The target is a BrnT family toxin from Treponema: MNIKKHGFSFEQISDVFDDPYFYEIFDENHSDIGHYRFFGLGCINGVSVVATIYTENDRIHLISARLASPKEKTIYEKYCRKING

The starting binder is an antibody Fv: VH: QVQLQESGPGLVKPSETLSLTCTVSGYSISSGYLWGWIRQPPGKGLEWIGSILYRGGTIYNPSLKTRVTISVDTSKNQFSLKLSSVTAADTAVYYCARFDYYYDEDVIFAHYAFDIWGQGTMVTVSS VL: QSALTQPPSASGSPGQSVTISCTGTSSDVANYHRLSWYQQHPGKAPKLMIYEVSTRPSGVPDRFSGSKSGNTASLTVSGLQAEDEADYYCSSQRRFLRWVFGGGTKLTVL

Predicted structure:
Amino acid sequence: MNIKKHGFSFEQISDVFDDPYFYEIFDENHSDIGHYRFFGLGCINGVSVVATIYTENDRIHLISARLASPKEKTIYEKYCRKING
Amino acid sequence: QVQLQESGPGLVKPSETLSLTCTVSGYSISSGYLWGWIRQPPGKGLEWIGSILYRGGTIYNPSLKTRVTISVDTSKNQFSLKLSSVTAADTAVYYCARFDYYYDEDVIFAHYAFDIWGQGTMVTVSS
Amino acid sequence: QSALTQPPSASGSPGQSVTISCTGTSSDVANYHRLSWYQQHPGKAPKLMIYEVSTRPSGVPDRFSGSKSGNTASLTVSGLQAEDEADYYCSSQRRFLRWVFGGGTKLTVL
Repeated sequence: MNIKKHGFSFEQISDVFDDPYFYEIFDENHSDIGHYRFFGLGCINGVSVVATIYTENDRIHLISARLASPKEKTIYEKYCRKING
Repeated sequence: QVQLQESGPGLVKPSETLSLTCTVSGYSISSGYLWGWIRQPPGKGLEWIGSILYRGGTIYNPSLKTRVTISVDTSKNQFSLKLSSVTAADTAVYYCARFDYYYDEDVIFAHYAFDIWGQGTMVTVSS
Repeated sequence: QSALTQPPSASGSPGQSVTISCTGTSSDVANYHRLSWYQQHPGKAPKLMIYEVSTRPSGVPDRFSGSKSGNTASLTVSGLQAEDEADYYCSSQRRFLRWVFGGGTKLTVL
């Protein structure tokens, strides 16, 4: 996973799903019968915004994770402001 | 105007399968949204049963997952609920509803709510 | 499963304000990402009153307002009117497009 290049452990990456502001987006275009796929934005270490691709079978199945782009970080921050309004 | 109407038998015997259909008018179910079933036992609160994406499949409440099938018939503009092995605990008013959502990566406005509901149909499970 | 906790009842006199709370009981619910409120009159289908915590759909009077602080979302009904007497449900999205409803609050207009 690209995010491991930045010194994060697997456990630190998985902490993204515990972010109280984790933003889940249904990925309709990559979802099909029996398999729903999601894009998620969340924060780890209180500082780093991470972009994830994931699905559920019996539990969260993380497909990929990377640091969010500047645009994706802006989306995450706008979402955080919206849900506090 | 978009309207949803539930139909199906009002009485089902224990151990049999409850079967309901929601007919959608004023909007093509193949054009978007998720379509859901919610139930309400008499005098009690609301319980989400599951939802269906026209082309992507279904998501079910984990507590009901082993007994629930939701399906869609785009030619009739309908989606349906089957709940197997019913007991008296499945007696409820059953609602179909539209789940409104969209995503635009330049503008994050998500309308994740059940914005249009059918009138509901009472289903009684009784011998 | 995670639950949303609402007081079973609330009351107010005409013209007053009443606030109904909705509190998460698990880490998955601690921050209500896509919280909505529904009004239900006896024998009627629920009606969406608030979505995304604080946004009113078209046609809902502005005396209905939503807010959130920590684990607790609130629906405030100001200028209380007789027709506001109904059951009110909060609902929150869980991960994977799953939904949970609160237990409901019966609002009585005195």

The site centers on a target strand running from Tyr23 to Phe26. On one side lies a largely hydrophobic patch of Phe38, Tyr54 and Ile60, with Glu56 at its edge. On the other is a helix carrying Ile75, Tyr79 and Lys82, while Glu28 begins a loop just beyond the strand.

Antibody residues are labeled heavy or light and numbered sequentially along each chain, and unlabeled residues belong to the target. All structures and binding effects here are computed, not measured. Each design is built on the best so far, called the reference, and compared with it.

The first design is heavy Ile52→Ala/heavy Gly57→Met/light Phe96→Arg. Heavy Ile52 has no steady contact, and the heavy Gly57 backbone hydrogen-bonds to Tyr36. Light Phe96 rests on Phe38, Tyr54, Thr55, Glu56 and Ile60, with its backbone bonded to Glu24. Predicted binding is essentially unchanged, so the reference stays. The methionine spreads over Phe26, Tyr36 and the loop between them, while the arginine loses Tyr54 and Thr55. Gains and losses may cancel.

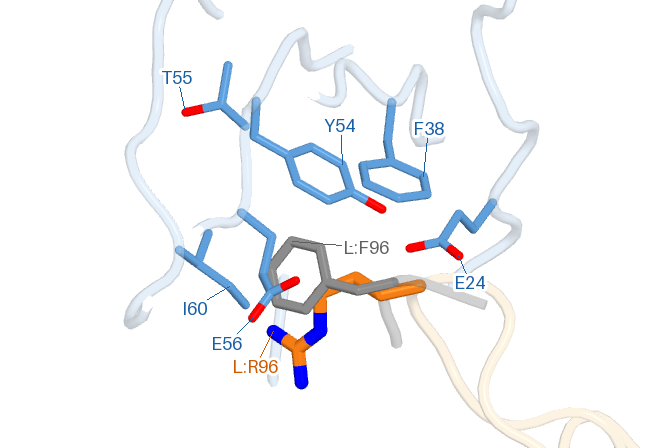
Light Phe96→Arg beside Phe38, Tyr54 and Ile60, with the old side chain gray, the new one orange and target residues blue. Each close-up shows one of several predicted models, with close polar atoms joined by dashes; the text goes by what most predictions agree on, which may be fewer bonds.

Heavy Tyr103→Ala/light Phe96→Ile removes a ring that lies against Ile25 and changes the same hydrophobic anchor. Predicted affinity is about the same, and neither edit is kept. The alanine makes no steady contact, but the isoleucine still covers most of the patch, suggesting that an aliphatic side chain can serve there.

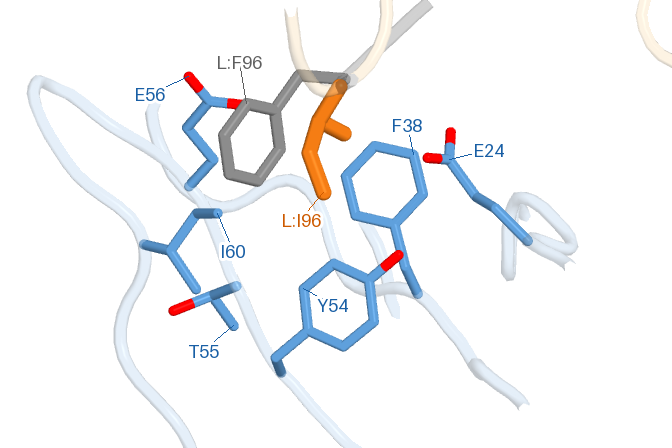
Light Phe96→Ile with Glu24, Phe38, Tyr54, Glu56 and Ile60.

In heavy Gly56→Tyr/heavy Phe109→Leu/light Phe96→Leu, the two heavy residues only graze Ile33 and Lys82, respectively, while light Phe96 sits on its patch. This design is predicted to bind worse. It has no reliable pose, so contacts cannot explain why, though a tyrosine might strain a loop that previously had a flexible glycine.

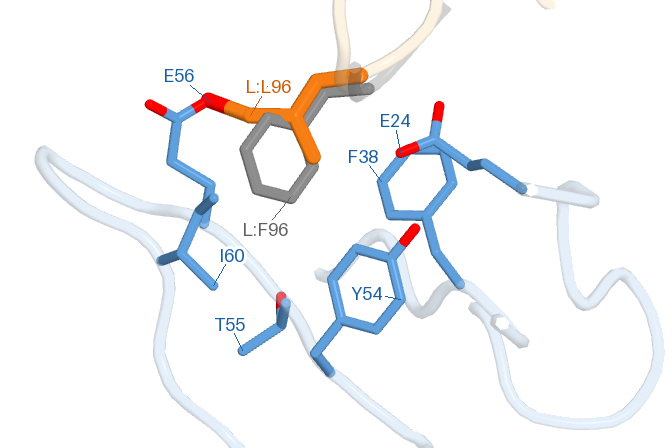
Light Phe96→Leu near Phe38, Tyr54 and Ile60.

Next comes light Asn31→Asp/light Arg95→Leu. The asparagine touches Pro20, and the arginine lies along Phe17, Tyr54 and Ile60, hydrogen-bonding to the Phe17 backbone. Predicted affinity is higher, and this becomes the reference. The aspartate has no steady contact, while the leucine settles against Phe22, Glu24 and Ile60. A nonpolar side chain plausibly suits this spot better than a charge, although the two edits are not tested apart.

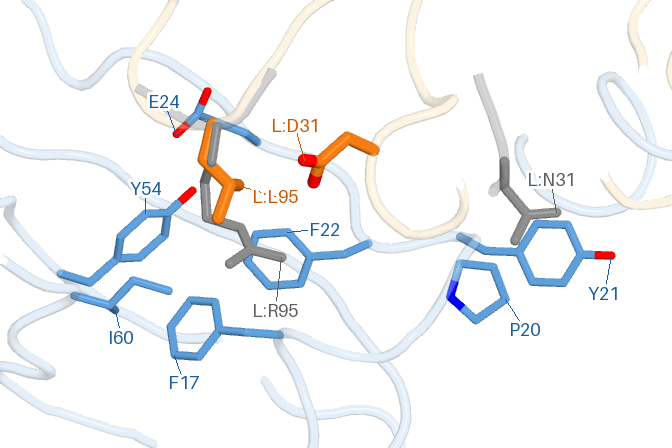
Light Arg95→Leu/light Asn31→Asp with Phe17, Pro20, Phe22, Glu24 and Ile60.

Heavy Ala110→Leu/light Leu95→Ile changes an alanine that skims Tyr23 and the leucine just placed against Phe22. Predicted binding is reduced. Heavy Leu110 reaches Ile25, and light Ile95 keeps Ile60 but trades Phe22 and Glu24 for Phe17 and Tyr54. Side-chain shape may matter as much as hydrophobicity at either position.

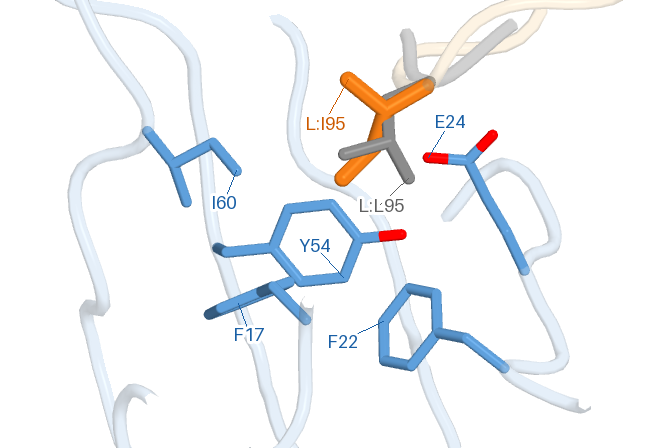
Light Leu95→Ile among Phe17, Phe22, Tyr54 and Ile60.

With heavy Leu34→Gly/heavy Leu53→Ser/light Phe96→Ser, the edits fall on a leucine with no steady contact, a leucine touching Phe26, Glu28 and Tyr36, and the anchor on the Phe38 patch. The design is predicted to bind far worse, and no dependable pose emerges. Removing three large hydrophobic side chains probably leaves too little to bury.

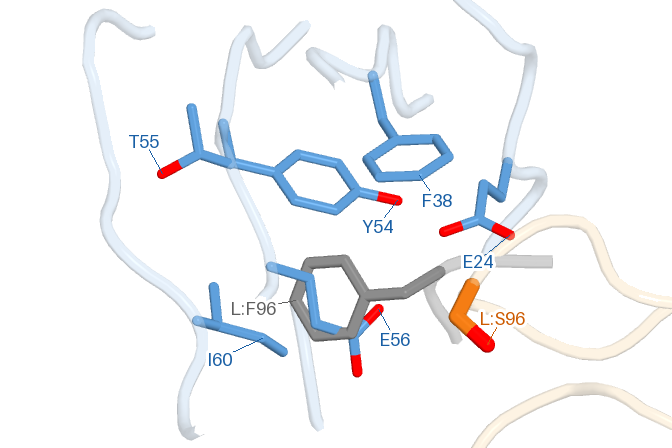
Light Phe96→Ser facing Phe38, Tyr54 and Ile60.

Heavy Leu53→Phe/heavy Ala110→Asp/light Arg98→Ala alters that same leucine by Phe26, the alanine near Tyr23, and an arginine that forms a salt bridge with Glu56. Predicted affinity is much lower, with the pose again uncertain. Alanine cannot form the bridge, and aspartate may be uncomfortable beside an aromatic surface, but the causes cannot be separated.

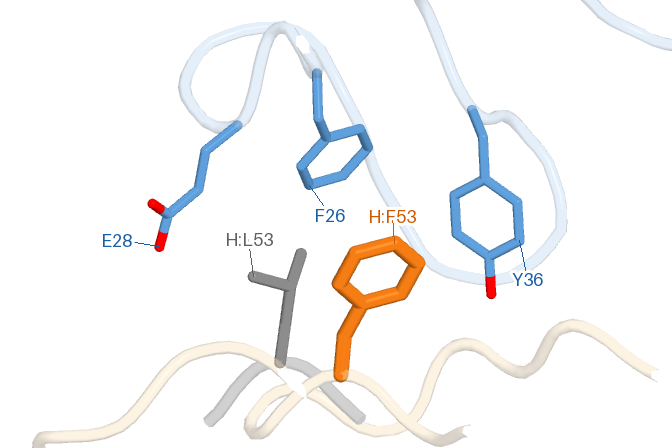
Heavy Leu53→Phe with Phe26, Glu28 and Tyr36.

In heavy Arg55→Ser/light Ala30→Gly, the arginine only brushes Glu28, Asn29 and Ile33 in the current reference, and the alanine has no steady partner. The pair is predicted to bind worse. The serine hydrogen-bonds to Glu28, but the pose shifts and heavy Phe109 leaves Ile75. Even a loosely placed positive charge may help near this acidic loop.

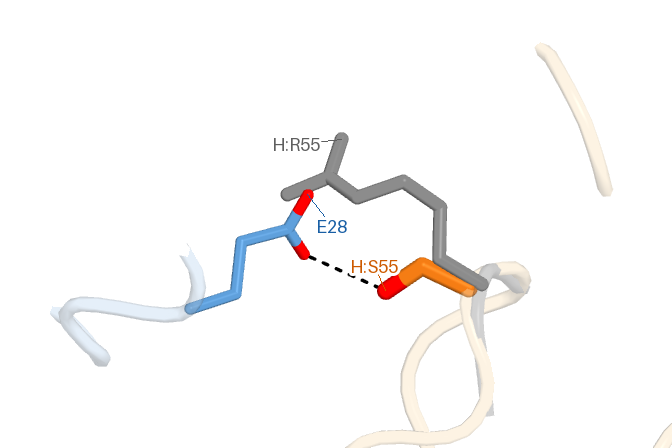
Heavy Arg55→Ser beside Glu28, with the old binder laid onto the new pose.

Heavy Arg55→Leu/heavy Gly57→Tyr/light Leu97→Asp revisits that arginine and the glycine bonded to Tyr36. Light Leu97 leans on Phe26 and Phe38, its backbone bonded to Glu24. Predicted binding is sharply reduced, and the complex cannot be placed with confidence. One suspect is the aspartate, which would bring a negative charge between two aromatic rings and close to Glu24.

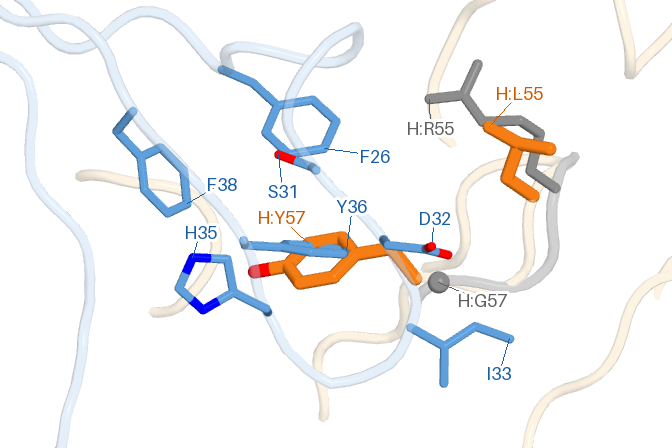
Heavy Arg55→Leu/heavy Gly57→Tyr near Phe26, Ser31, Asp32 and Tyr36, with the variant laid onto the earlier design's pose.

Heavy Asp106→Thr/light Ser54→Gly/light Leu97→Ala combines a residue with no steady contact, one that grazes Lys82, and the leucine on Phe26 and Phe38. Predicted affinity is lower. Light Ala97 keeps the backbone bond to Glu24 but reaches neither ring. The other two new residues make no steady contact, so the lost packing is a likely cause.

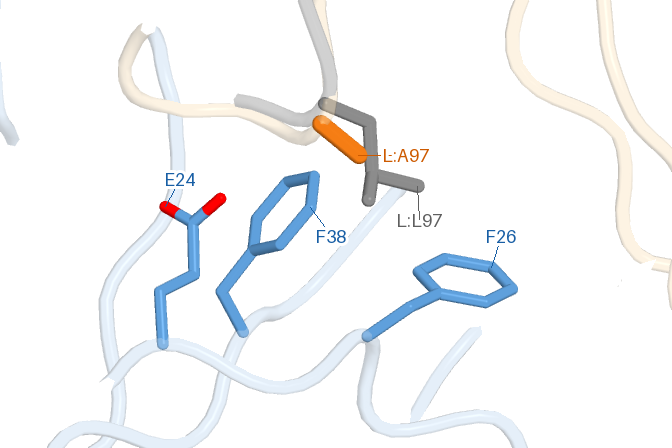
Light Leu97→Ala with Glu24, Phe26 and Phe38.

Heavy Leu53→Tyr/heavy Phe109→Leu/light Leu97→Met changes residues that touch Phe26, Glu28 and Tyr36; Ile75; and Phe26 and Phe38, respectively. The design is predicted to bind about as well, and the reference stands. The tyrosine gives up Tyr36 and the leucine gives up Ile75. The methionine preserves both ring contacts and the Glu24 bond, consistent with light position 97 needing nonpolar reach.

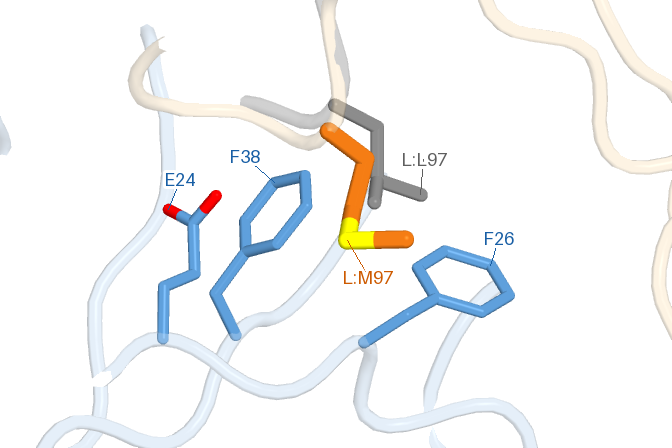
Light Leu97→Met with Glu24, Phe26 and Phe38.

In heavy Leu34→Phe/heavy Leu53→His/heavy Gly57→Tyr, the first leucine has no steady contact, the second rests on Phe26, Glu28 and Tyr36, and the glycine offers Tyr36 a backbone bond. Predicted binding is improved, making this the new reference. The phenylalanine reaches Phe26, and the histidine hydrogen-bonds to Glu28. The tyrosine covers Phe26, Ser31, Asp32, Ile33 and Tyr36 and bonds to the Ser31 backbone. Added surface and polar pairing probably work together. This tyrosine also appeared alongside light Asp97, so that earlier loss likely depended on its companion edits.

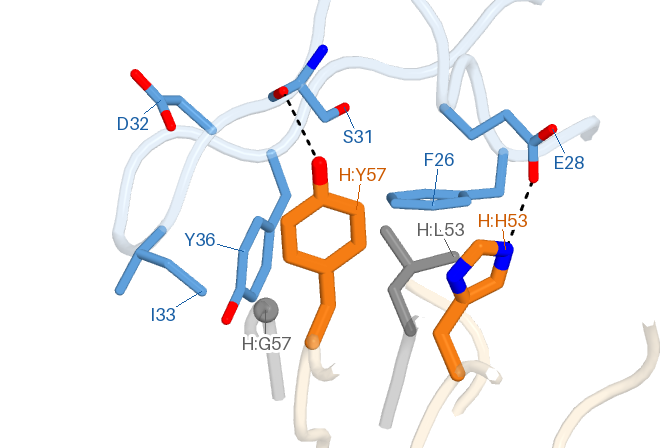
Heavy Gly57→Tyr/heavy Leu53→His with Phe26, Glu28, Ser31, Asp32 and Tyr36.

Light Asp28→Glu/light Ala30→Asn/light Phe96→Tyr involves an aspartate with no steady contact, an alanine skimming Phe17, Asp19 and Phe22, and the anchor on the Phe38 patch. It is predicted to bind worse. The tyrosine keeps the anchor's contacts and adds a hydrogen bond to the Ile60 backbone, while the asparagine just grazes Pro20. The longer glutamate, however, approaches Asp18, and repulsion may outweigh the new bond.

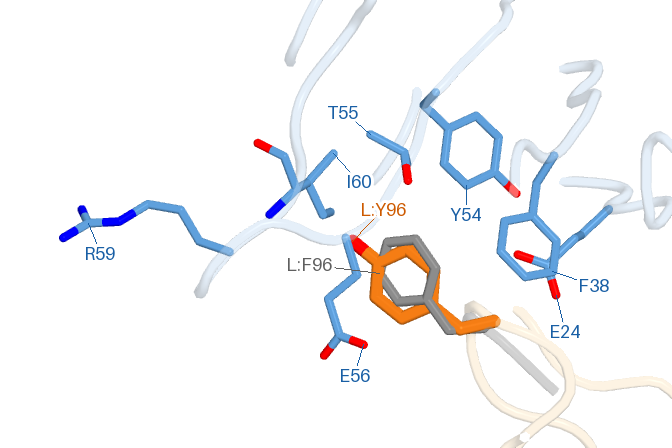
Light Phe96→Tyr with Phe38, Tyr54, Glu56 and Ile60.

Heavy Ile59→Phe/heavy Ala110→Pro/light Val29→Leu changes three peripheral residues. The isoleucine now has no steady contact, the alanine skims Tyr23, and the valine skims Asp18. Predicted affinity is higher, and all three edits enter the reference. The phenylalanine joins Phe26, Tyr36 and Phe38, the proline nestles against Tyr23 and Tyr79, and the leucine stays marginal. Heavy Arg55 also engages Glu28 and Asn29, though heavy Phe34 loses Phe26. New packing on aromatic rings is the likely benefit, and proline may also stiffen its loop.

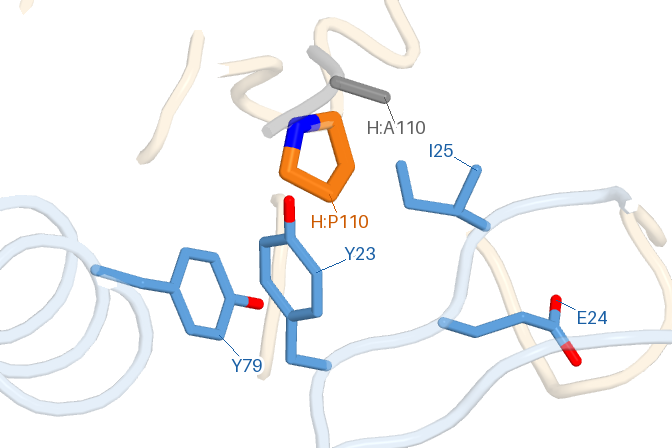
Heavy Ala110→Pro with Tyr23, Ile25 and Tyr79.

In heavy Tyr101→Phe/light Leu95→Arg/light Arg98→Ser, the tyrosine touches Ile25 and hydrogen-bonds to the Phe26 backbone, the leucine sits on Phe22 and Ile60, and the arginine pairs with Glu56. This design is predicted to bind much worse. Heavy Phe101 and light Ser98 have no steady contacts, and light Arg95 offers only a bond to the Phe17 backbone. Losing a hydrogen bond, a salt bridge and hydrophobic packing together probably explains the drop.

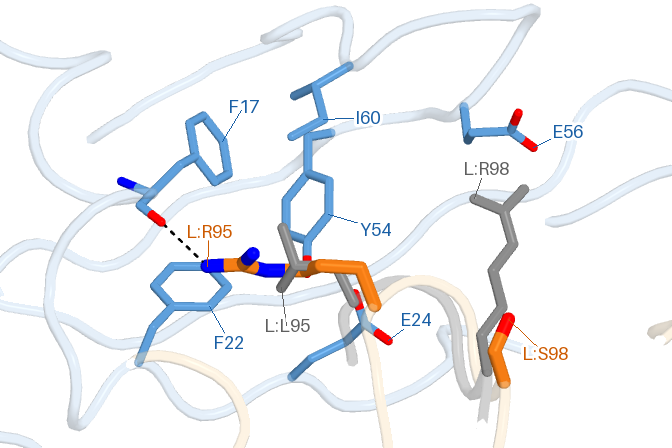
Light Leu95→Arg/light Arg98→Ser with Phe17, Phe22, Glu56 and Ile60.

The best design carries heavy Leu34→Phe/Leu53→His/Gly57→Tyr/Ile59→Phe/Ala110→Pro and light Val29→Leu/Asn31→Asp/Arg95→Leu. It is predicted to bind far better than the start, with moderate confidence in the modeled interface.

Its sequence is: VH: QVQLQESGPGLVKPSETLSLTCTVSGYSISSGYFWGWIRQPPGKGLEWIGSIHYRGYTFYNPSLKTRVTISVDTSKNQFSLKLSSVTAADTAVYYCARFDYYYDEDVIFPHYAFDIWGQGTMVTVSS VL: QSALTQPPSASGSPGQSVTISCTGTSSDLADYHRLSWYQQHPGKAPKLMIYEVSTRPSGVPDRFSGSKSGNTASLTVSGLQAEDEADYYCSSQRLFLRWVFGGGTKLTVL

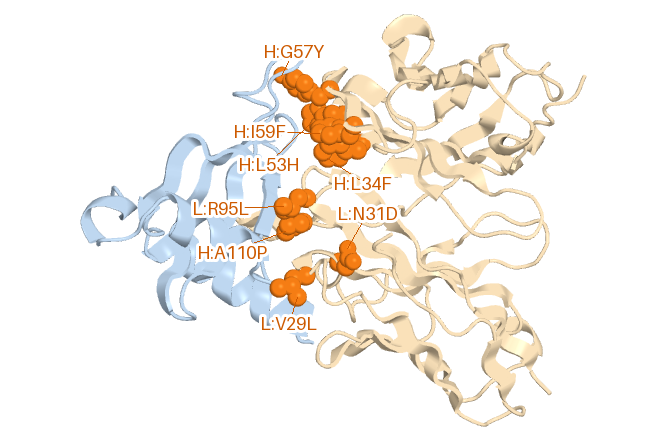
The whole final complex, with the target pale blue, the binder pale orange and side chains that differ from the start as orange spheres.

Since edits always came in groups, preferences at single positions remain inferences. The predictions favor a hydrophobic run at light positions 95 to 97: leucine against Phe22 and Ile60, a bulky residue such as phenylalanine on the Phe38 and Tyr54 patch, and leucine or methionine across Phe26 and Phe38. Backbone bonds to Glu24 hold this run in place, and light Arg98 supplies the salt bridge to Glu56.

On the heavy chain, they favor aromatics at 57 and 59 around Phe26 and Tyr36, histidine at 53 and arginine at 55 facing Glu28, tyrosine at 101 bonding to the strand, and proline at 110 against Tyr23 and Tyr79. They disfavor shrinking the light chain's hydrophobic run, removing either arginine, and placing acidic side chains against the target's aromatic rings or near Asp18.